# Mutating a minibinder against an NYN domain-containing protein

The target was an NYN domain-containing protein from Actinomycetota.

Target sequence: MPRRPARRAATPASQPPDASTQRTVLVDAENVRRSIWPNIPGDELVALSEDWAREHEVDVVVVFEREGETADEWLIREAARFSPYWLVTSDRELRELAGRGAERVIGGGSFARELLKRR

Starting binder sequence: SEVEYQMYRIGTDNFGLDPEEVLSKEARELFYEYVRENGFDLGDEEELHNAISEFIEEELFERQ

Computed backbone of the complex, before any changes:
């Protein structure tokens, strides 16, 4: 089930929002959780990713397959809407198709290991 | 072999690599060197999986 970030809309009272916290990290959930054995449970991946994002002052979207659409399909279509964004996946085709516009692409295993250091 | 089977499966499933890339003589030689350098026990299922995943990501895939 895909997670959509709850992003507070800026209320413009003549000033723009602070751009220093605008990076969004888009996570290919199945790729990341399966990049390490034992696999990371999906709920734990979400919790760890959200804790990591809070610590690094970024937004995170952990993308799972949803009814009728794979995470890959969603990311290929939607990633550009989050610019500037980082993409987390090791899948070569997804990195090529959804990572082309990314500011940075992070491997699924690298991210999984980073998350698990915090436990 | 079980090692080569798992290299094939992980490389194609998790990384989207062609079997020829993962199972080439060069890739296999580099993998066993990586195992020696890091001391993985390939008879242990967890260590085998993680050695292969780390090797592909850090030494084979990310070097592109």
């Amino acid at each position: 089930m895909p997670r959509r970030p709850a992003r507070r809309a800026a209320t413009p009272a003549s000033q723009p929002p602070d751009a220093s916290t605008q990076r969004t990290v888009l996570v290919d959930a199945e790729n990341v959780r399966r990049s390490i054995w034992p696999n990371i449970p999906g709920d734990e991946l979400v919790a760890l990713s959200e804790d990591w994002a809070r610590e690094h002052e970024v937004d995170v979207v952990v993308v799972f397959e949803r009814e009728g659409e794979t995470a890959d399909e969603w990311l290929i279509r939607e990633a550009a809407r989050f610019s500037p964004y980082w993409l987390v996946t090791s899948d070569r085709e997804l990195r090529e198709l959804a990572g082309r516009g990314a500011e940075r692409v992070i491997g699924g295993g690298s991210f999984a290991r980073e998350l698990l250091k915090r436990r | 072999s079980e090692v080569e089977y798992q290299m094939y499966r992980i490389g194609t499933d998790n990384f989207g690599l062609d079997p020829e890339e993962v199972l080439s003589k060069e890739a296999r030689e580099l993998f066993y060197e990586y195992v020696r350098e890091n001391g993985f026990d390939l008879g242990d299922e967890e260590e085998l999986h993680n050695a292969i995943s780390e090797f592909i990501e850090e030494e084979l895939f990310e070097r592109q």

All structures and binding effects here were predicted by evaluating modelled interfaces, and none was measured.

## E45I and F61L

In the binder's fourth helix, Glu45 grazed the target's Trp37, while Phe61 lay against the target's Arg92 and Arg95. With E45I and F61L, the model judged binding less likely, and the starting design remained the current lead. The variant could not be placed reliably. Leucine may have lacked the flat aromatic face that suits arginine, though either mutation could have been responsible.

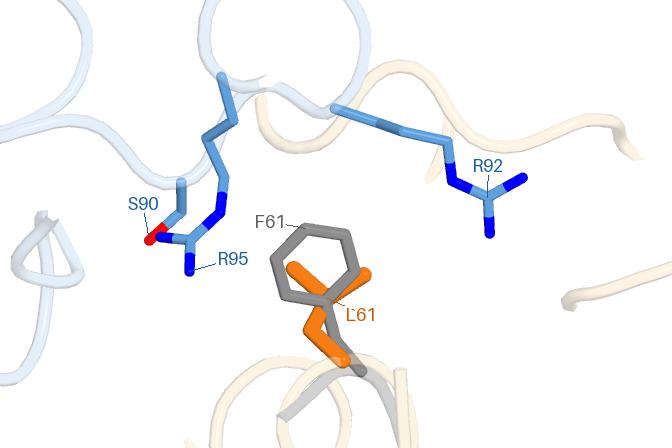
F61L near target Ser90, Arg92 and Arg95, with the old side chain gray, the new one orange and target residues blue. Throughout, dashed lines are the polar contacts of just the one model drawn; only those that persist from model to model count as bonds in the text.

## S53N

Binder Ser53, in the fourth helix, only brushed the target's Ser35. The S53N variant was more likely to bind, by the model, and became the current lead. Asn53 rested against Ser35 and hydrogen-bonded to its backbone, probably helped by the amide's longer reach.

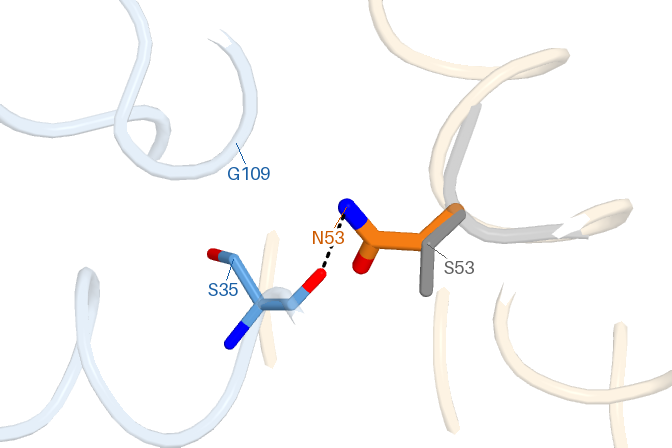
S53N with target Ser35 and Gly109.

## N14Y

Asn14, in the binder's first helix, hydrogen-bonded through its backbone to the target's Asn31. N14Y made binding far less likely in the model and was dropped. No dependable pose emerged, perhaps because a bulky ring could not fit where the binder's backbone came so close to the target.

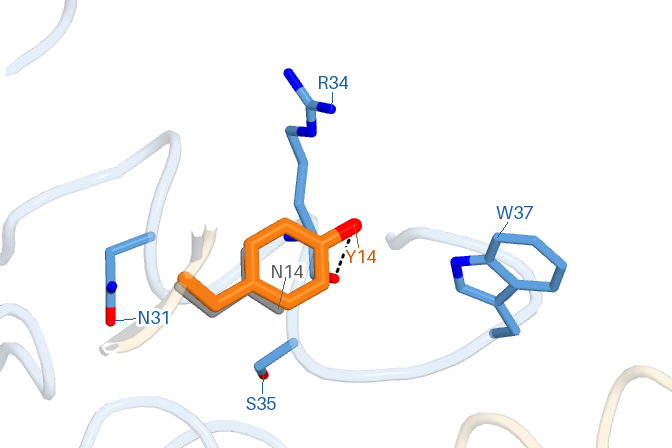
N14Y with target Asn31, Arg34, Ser35 and Trp37.

## F15H

Binder Phe15, at the end of the first helix, sat against the target's Ser90 and shared a backbone hydrogen bond with its Arg92. The model rated F15H far less likely to bind, so the current lead stood. His15 kept the backbone bond but lost the Ser90 contact, while binder Glu57 gained bonds to target Ser90 and Gly108. The smaller, more polar ring probably filled the site less well.

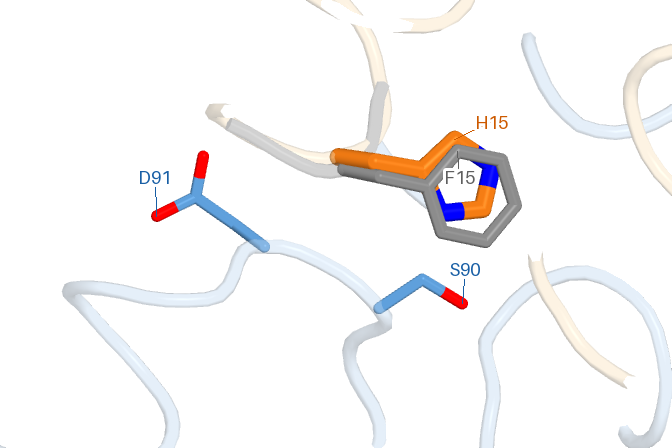
F15H with target Ser90 and Asp91.

## E57N

From the fourth helix, binder Glu57 touched target Gly107 and Gly109, hydrogen-bonded to Ser110's backbone and side chain, and formed a salt bridge with Arg113. E57N was far less likely to bind, by the model, and was discarded. Its position on the target was uncertain. Shorter and uncharged, asparagine presumably could not sustain the carboxylate's network.

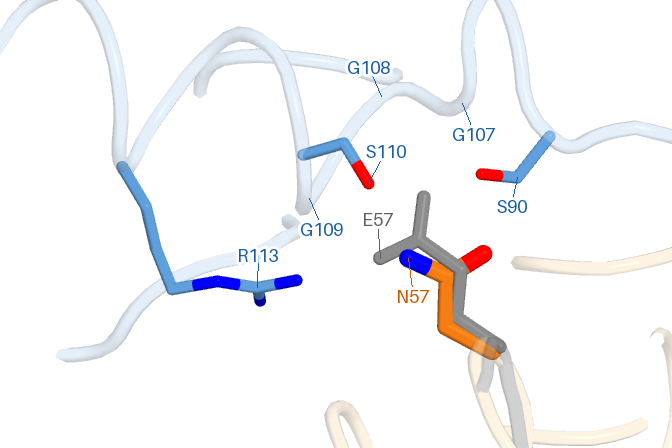
E57N laid onto the earlier design's pose, with target Gly107, Gly109, Ser110 and Arg113.

## N14H and R63H

Binder Asn14 had its backbone bond to target Asn31, whereas Arg63, near the binder's C-terminus, had no lasting contact. Together, N14H and R63H left the model rating binding far less likely, and neither was kept. His14 pressed against target Asn31, Arg34 and Ser35 without that bond, and His63 skimmed Arg95. Binder Glu57 traded a bond to target Ser110 for bonds to Ser90 and Gly108. Crowding at position 14 was a plausible but unisolated cause.

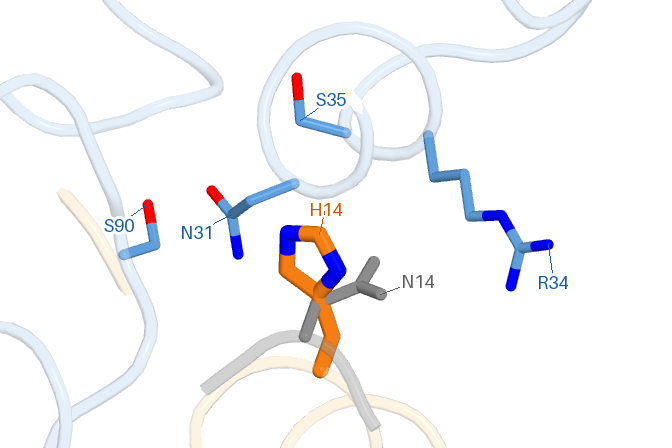
N14H with target Asn31, Arg34, Ser35 and Ser90.

## N14Q, E45R, N53S and E58R

Binder Asn14 bonded to target Asn31, Glu45 grazed Trp37, Asn53 held Ser35, and Glu58, in the fourth helix, paired with Arg113. The model found the variant with N14Q, E45R, N53S and E58R less likely to bind, leaving the current lead in place. Gln14 and Ser53 preserved their hydrogen bonds, and Arg45 lay against Trp37. Arg58, however, put a positive charge beside the target's Arg113, and that repulsion may have contributed.

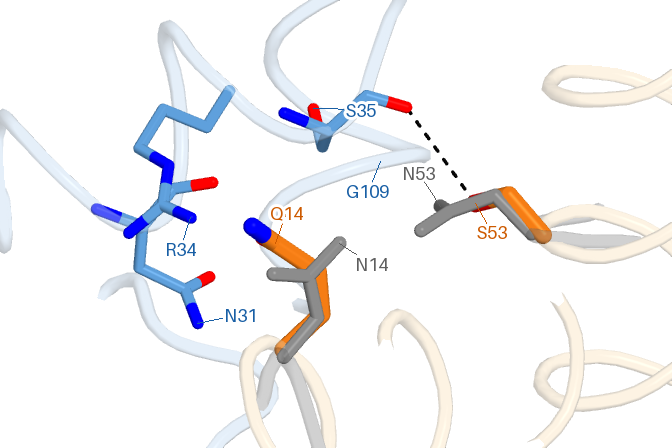
N14Q and N53S with target Asn31, Arg34, Ser35 and Gly109.

## D13N, N14Q, E46Q and N53S

In the binder's first helix, Asp13 lightly touched target Arg34 and Asn14 bonded to Asn31; in its fourth, Glu46 met Trp37 and Asn53 held Ser35. Combining D13N, N14Q, E46Q and N53S made binding far less likely, by the model, and the set was rejected. Asn13 lost contact and Ser53 lost the hydrogen bond, although Gln14 added bonds to target Arg34 and Asp91, and Gln46 reached Pro38. Removing two negative charges facing an arginine-rich target may have hurt, but no single mutation could be blamed.

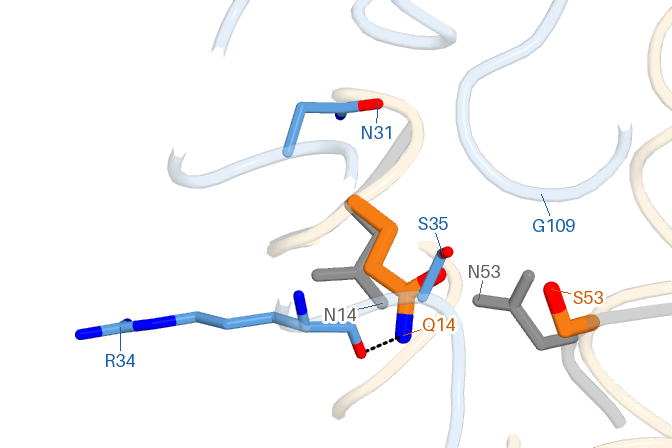
N14Q and N53S with target Asn31, Arg34, Ser35 and Gly109.

## D18K

Asp18, in the loop after the binder's first helix, had no persistent target contact. With D18K the binder was more likely to bind, by the model, and this became the current lead. Lys18 made only glancing contact with the target's Arg92, itself positive, so the contacts did not explain the gain.

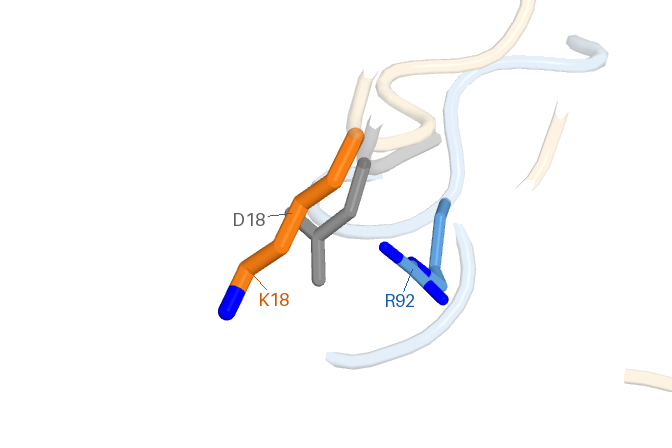
D18K with target Arg92.

## F15R

Binder Phe15 still rested on target Ser90 and bonded to the backbone of Arg92. F15R came out far less likely to bind in the model and was set aside. The variant had no trustworthy pose. As with histidine, a polar side chain seemed a poor substitute for the hydrophobic ring.

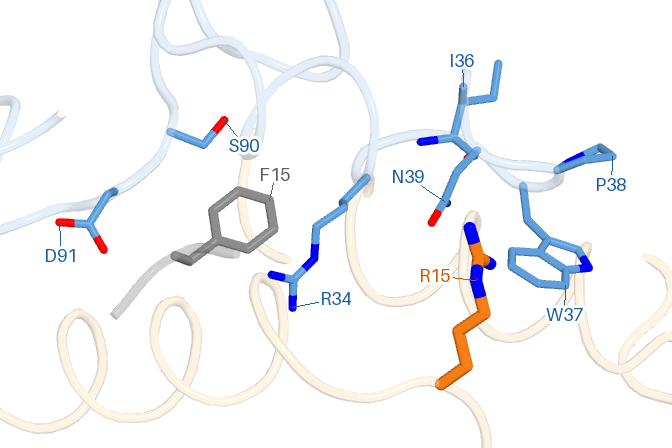
F15R laid onto the earlier design's pose, with target Arg34, Trp37, Ser90 and Asp91.

## H49Y and E62D

In the binder's fourth helix, His49 bonded to the backbone of target Arg34 and leaned on Ile36 and Trp37; Glu62 by now had no stable contact. H49Y with E62D was about as likely to bind as the current lead, by the model, and was not adopted. Tyr49 reproduced histidine's contacts, and Asp62 made none. Gains and losses around the target's Trp37 and Pro38 may have cancelled out.

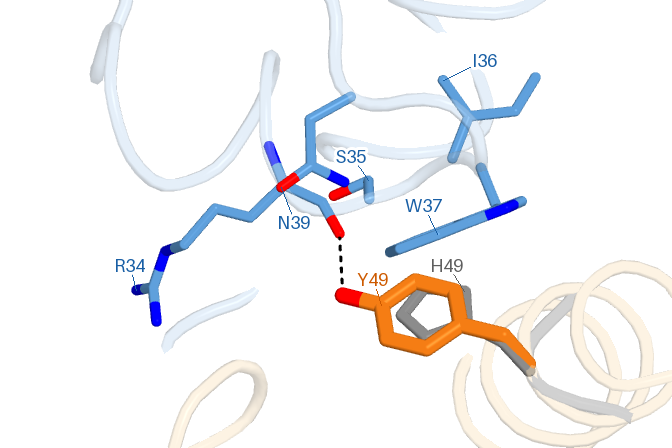
H49Y with target Arg34, Ile36 and Trp37, the old binder laid onto the new pose.

## E45Y, H49Q, N50R and N53Q

These binder positions lined one face of the fourth helix. Glu45 and His49 touched target Trp37, His49 also met Arg34 and Ile36, Asn50 bonded to Trp37's backbone, and Asn53 touched Ser35. By the model, E45Y, H49Q, N50R and N53Q together made binding far less likely, so the current lead was retained. No convincing placement was found. Lengthening three side chains while removing the ring at 49 probably spoiled the fit around Trp37.

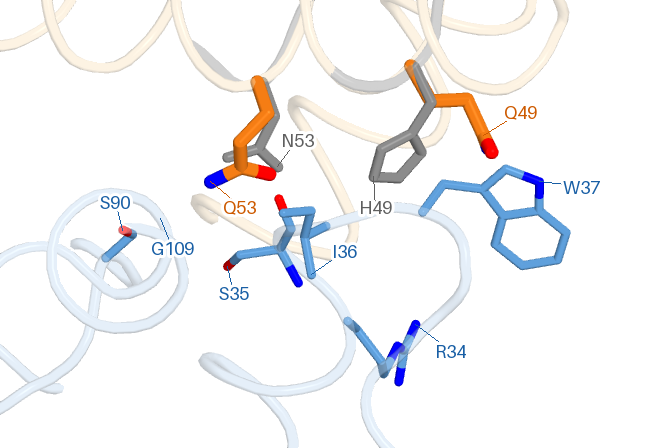
H49Q and N53Q laid onto the earlier design's pose, with target Ser35, Ile36 and Trp37.

## R9K, E46M, H49Y and E62D

Binder Arg9, in the first helix, and Glu62 lacked regular contacts. Glu46 lay against target Trp37 and Pro38, and His49 met Arg34, Ile36 and Trp37. The model considered the variant with R9K, E46M, H49Y and E62D more likely to bind, and all four were carried forward.

The mutated positions kept the same partners, while binder Asn14 and Glu57 gained hydrogen bonds to target Arg34 and Gly109, respectively. Since H49Y with E62D had been neutral, the gain appeared to need R9K, E46M or both. Methionine was the more natural candidate, offering a nonpolar surface to tryptophan and proline.

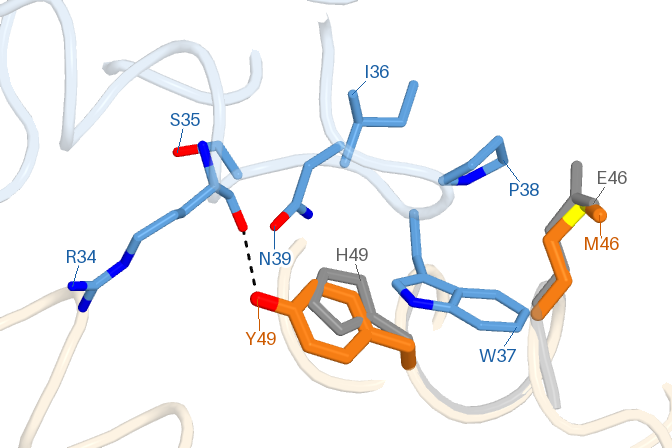
H49Y and E46M with target Arg34, Ile36, Trp37 and Pro38.

## Q6A and I52V

Neither Gln6, in the binder's first helix, nor Ile52, in its fourth, consistently touched the target. Q6A with I52V was more likely to bind, by the model, and took over as the current lead. The new residues made no contacts either. Elsewhere, binder Ile10 and Asn53 reached target Trp37 and Asn14 gained a backbone bond with Asp91, while several bonds to Arg34 disappeared. The smaller side chains may have let the helices settle differently.

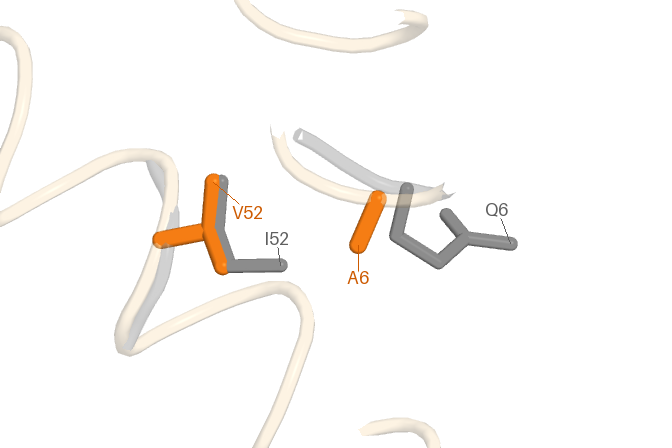
Q6A and I52V, with no target residue close enough to draw.

## E57N

Binder Glu57 now lay along target Gly107, Gly109 and Ser110, hydrogen-bonding to the last two. On this background, E57N was far less likely to bind in the model and was rejected. Its pose was again unresolved. With no salt bridge at stake this time, glutamate's reach and hydrogen bonding seemed important in themselves.

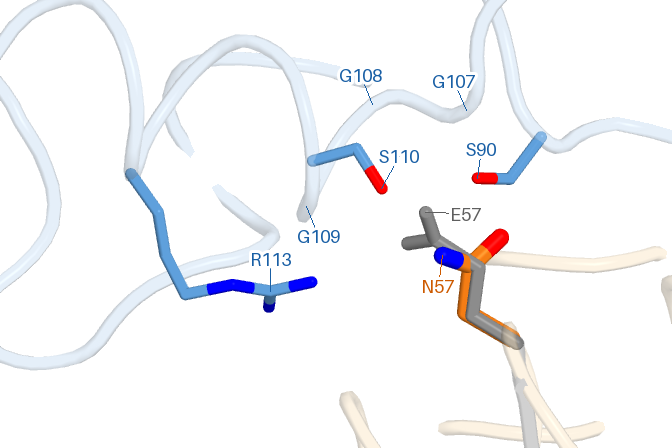
E57N laid onto the earlier design's pose, with target Gly107, Gly109, Ser110 and Arg113.

## E58T

Binder Glu58 formed a salt bridge with the target's Arg113. E58T left the modelled likelihood of binding essentially unchanged, and the current lead stayed. Thr58 lost contact, while binder Leu17 came against target Arg92. The salt bridge was apparently dispensable, or its loss was offset.

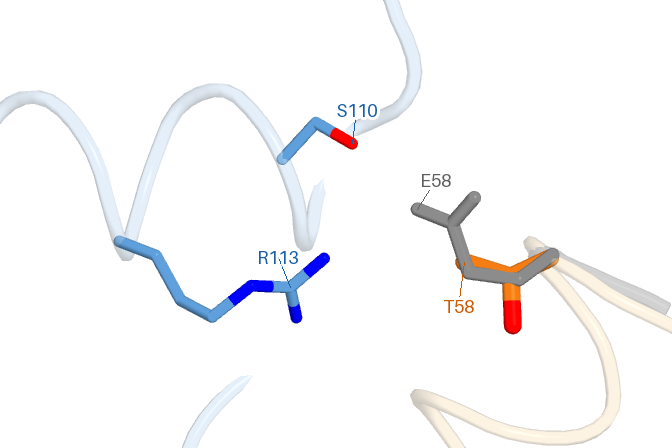
E58T with target Ser110 and Arg113.

## N14K

Binder Asn14 by now hydrogen-bonded to target Asn31 and to the backbones of Arg34 and Asp91. The model made N14K far less likely to bind, and it was discarded. The variant could not be positioned with confidence. Like every replacement tried here, lysine was larger than asparagine, suggesting a tight site, and its charge may also have clashed with nearby target arginines.

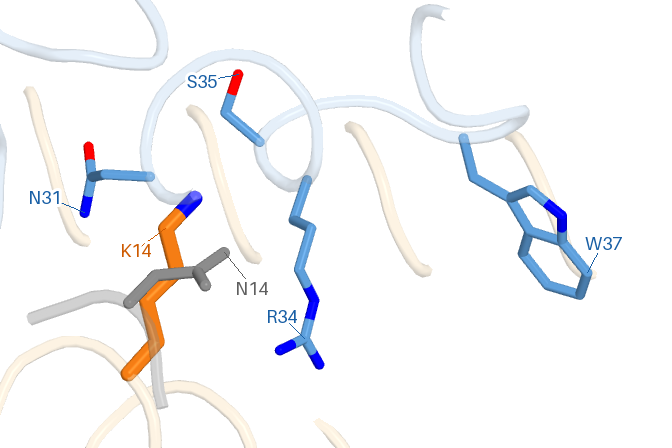
N14K with target Asn31, Arg34, Ser35 and Trp37.

## E21Y

Glu21, in the binder's second helix, paired with the target's Arg92. By the model, E21Y was about as likely to bind as the current lead, which was kept. Tyr21 made no lasting contact, suggesting that this salt bridge had contributed little.

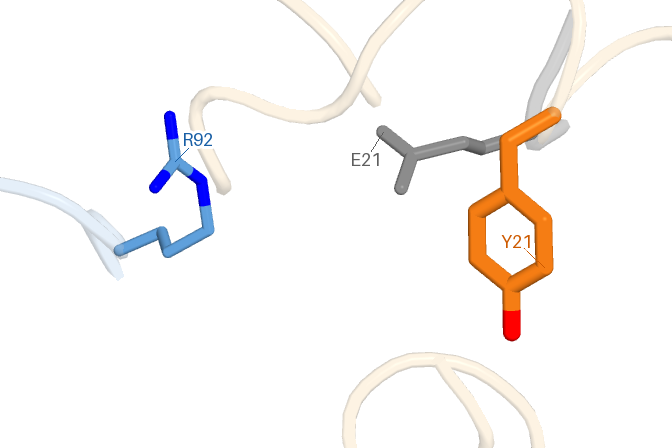
E21Y with target Arg92.

## Y49F and N53V

Binder Tyr49 rested on target Trp37, while Asn53 touched Trp37 and Ser35 and bonded to the latter's backbone. With Y49F and N53V, binding was far less likely, by the model, and neither was adopted. Phe49 spread across Ser35, Ile36 and Trp37, but Val53 kept only nonbonded contact with Ser35. Binder Ile10 and Asn50 also lost their packing against Trp37. Valine's inability to form a side-chain hydrogen bond was a plausible cause, though the lost tyrosine hydroxyl could also have mattered.

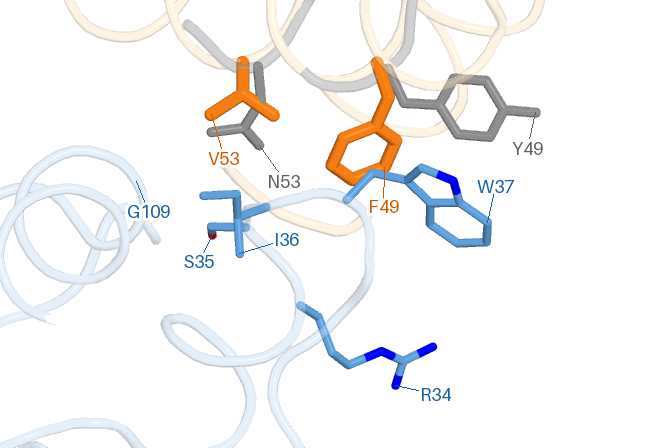
N53V and Y49F with target Arg34, Ser35, Ile36 and Trp37.

## The final design

The best design carried Q6A, R9K, D18K, E46M, H49Y, I52V, S53N and E62D. By the model, it was far more likely to bind than the starting design, and its interface was predicted with confidence.

Final binder sequence: SEVEYAMYKIGTDNFGLKPEEVLSKEARELFYEYVRENGFDLGDEMELYNAVNEFIEEELFDRQ

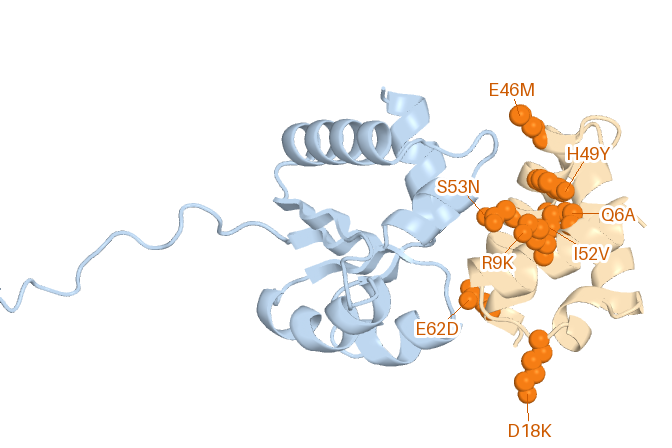
The whole final complex, with the target pale blue, the binder pale orange and side chains that differ from the start as orange spheres.

## What the predictions favored

The predictions favored three anchors on the binder: compact, polar Asn14 beside target Asn31, Arg34 and Asp91; hydrophobic Phe15 against Ser90; and the long carboxylate of Glu57 at Gly109 and Ser110. Every variant that replaced one was predicted less likely to bind, usually by a wide margin.

Around the target's Ser35, Trp37 and Pro38, the model preferred asparagine at binder position 53, accepted histidine or tyrosine at 49, and possibly benefited from methionine at 46. Binder Asn50 and Phe61 seemed worth keeping, though neither was mutated alone. The salt bridges from binder Glu21 and Glu58 were individually expendable, while Lys18 and the Ala6 and Val52 pair helped with little or no direct contact.

The predictions argued against larger residues at binder position 14, polar or charged ones at 15 and a short, neutral one at 57, and more tentatively against valine at 53 or a positive charge facing the target's Arg113.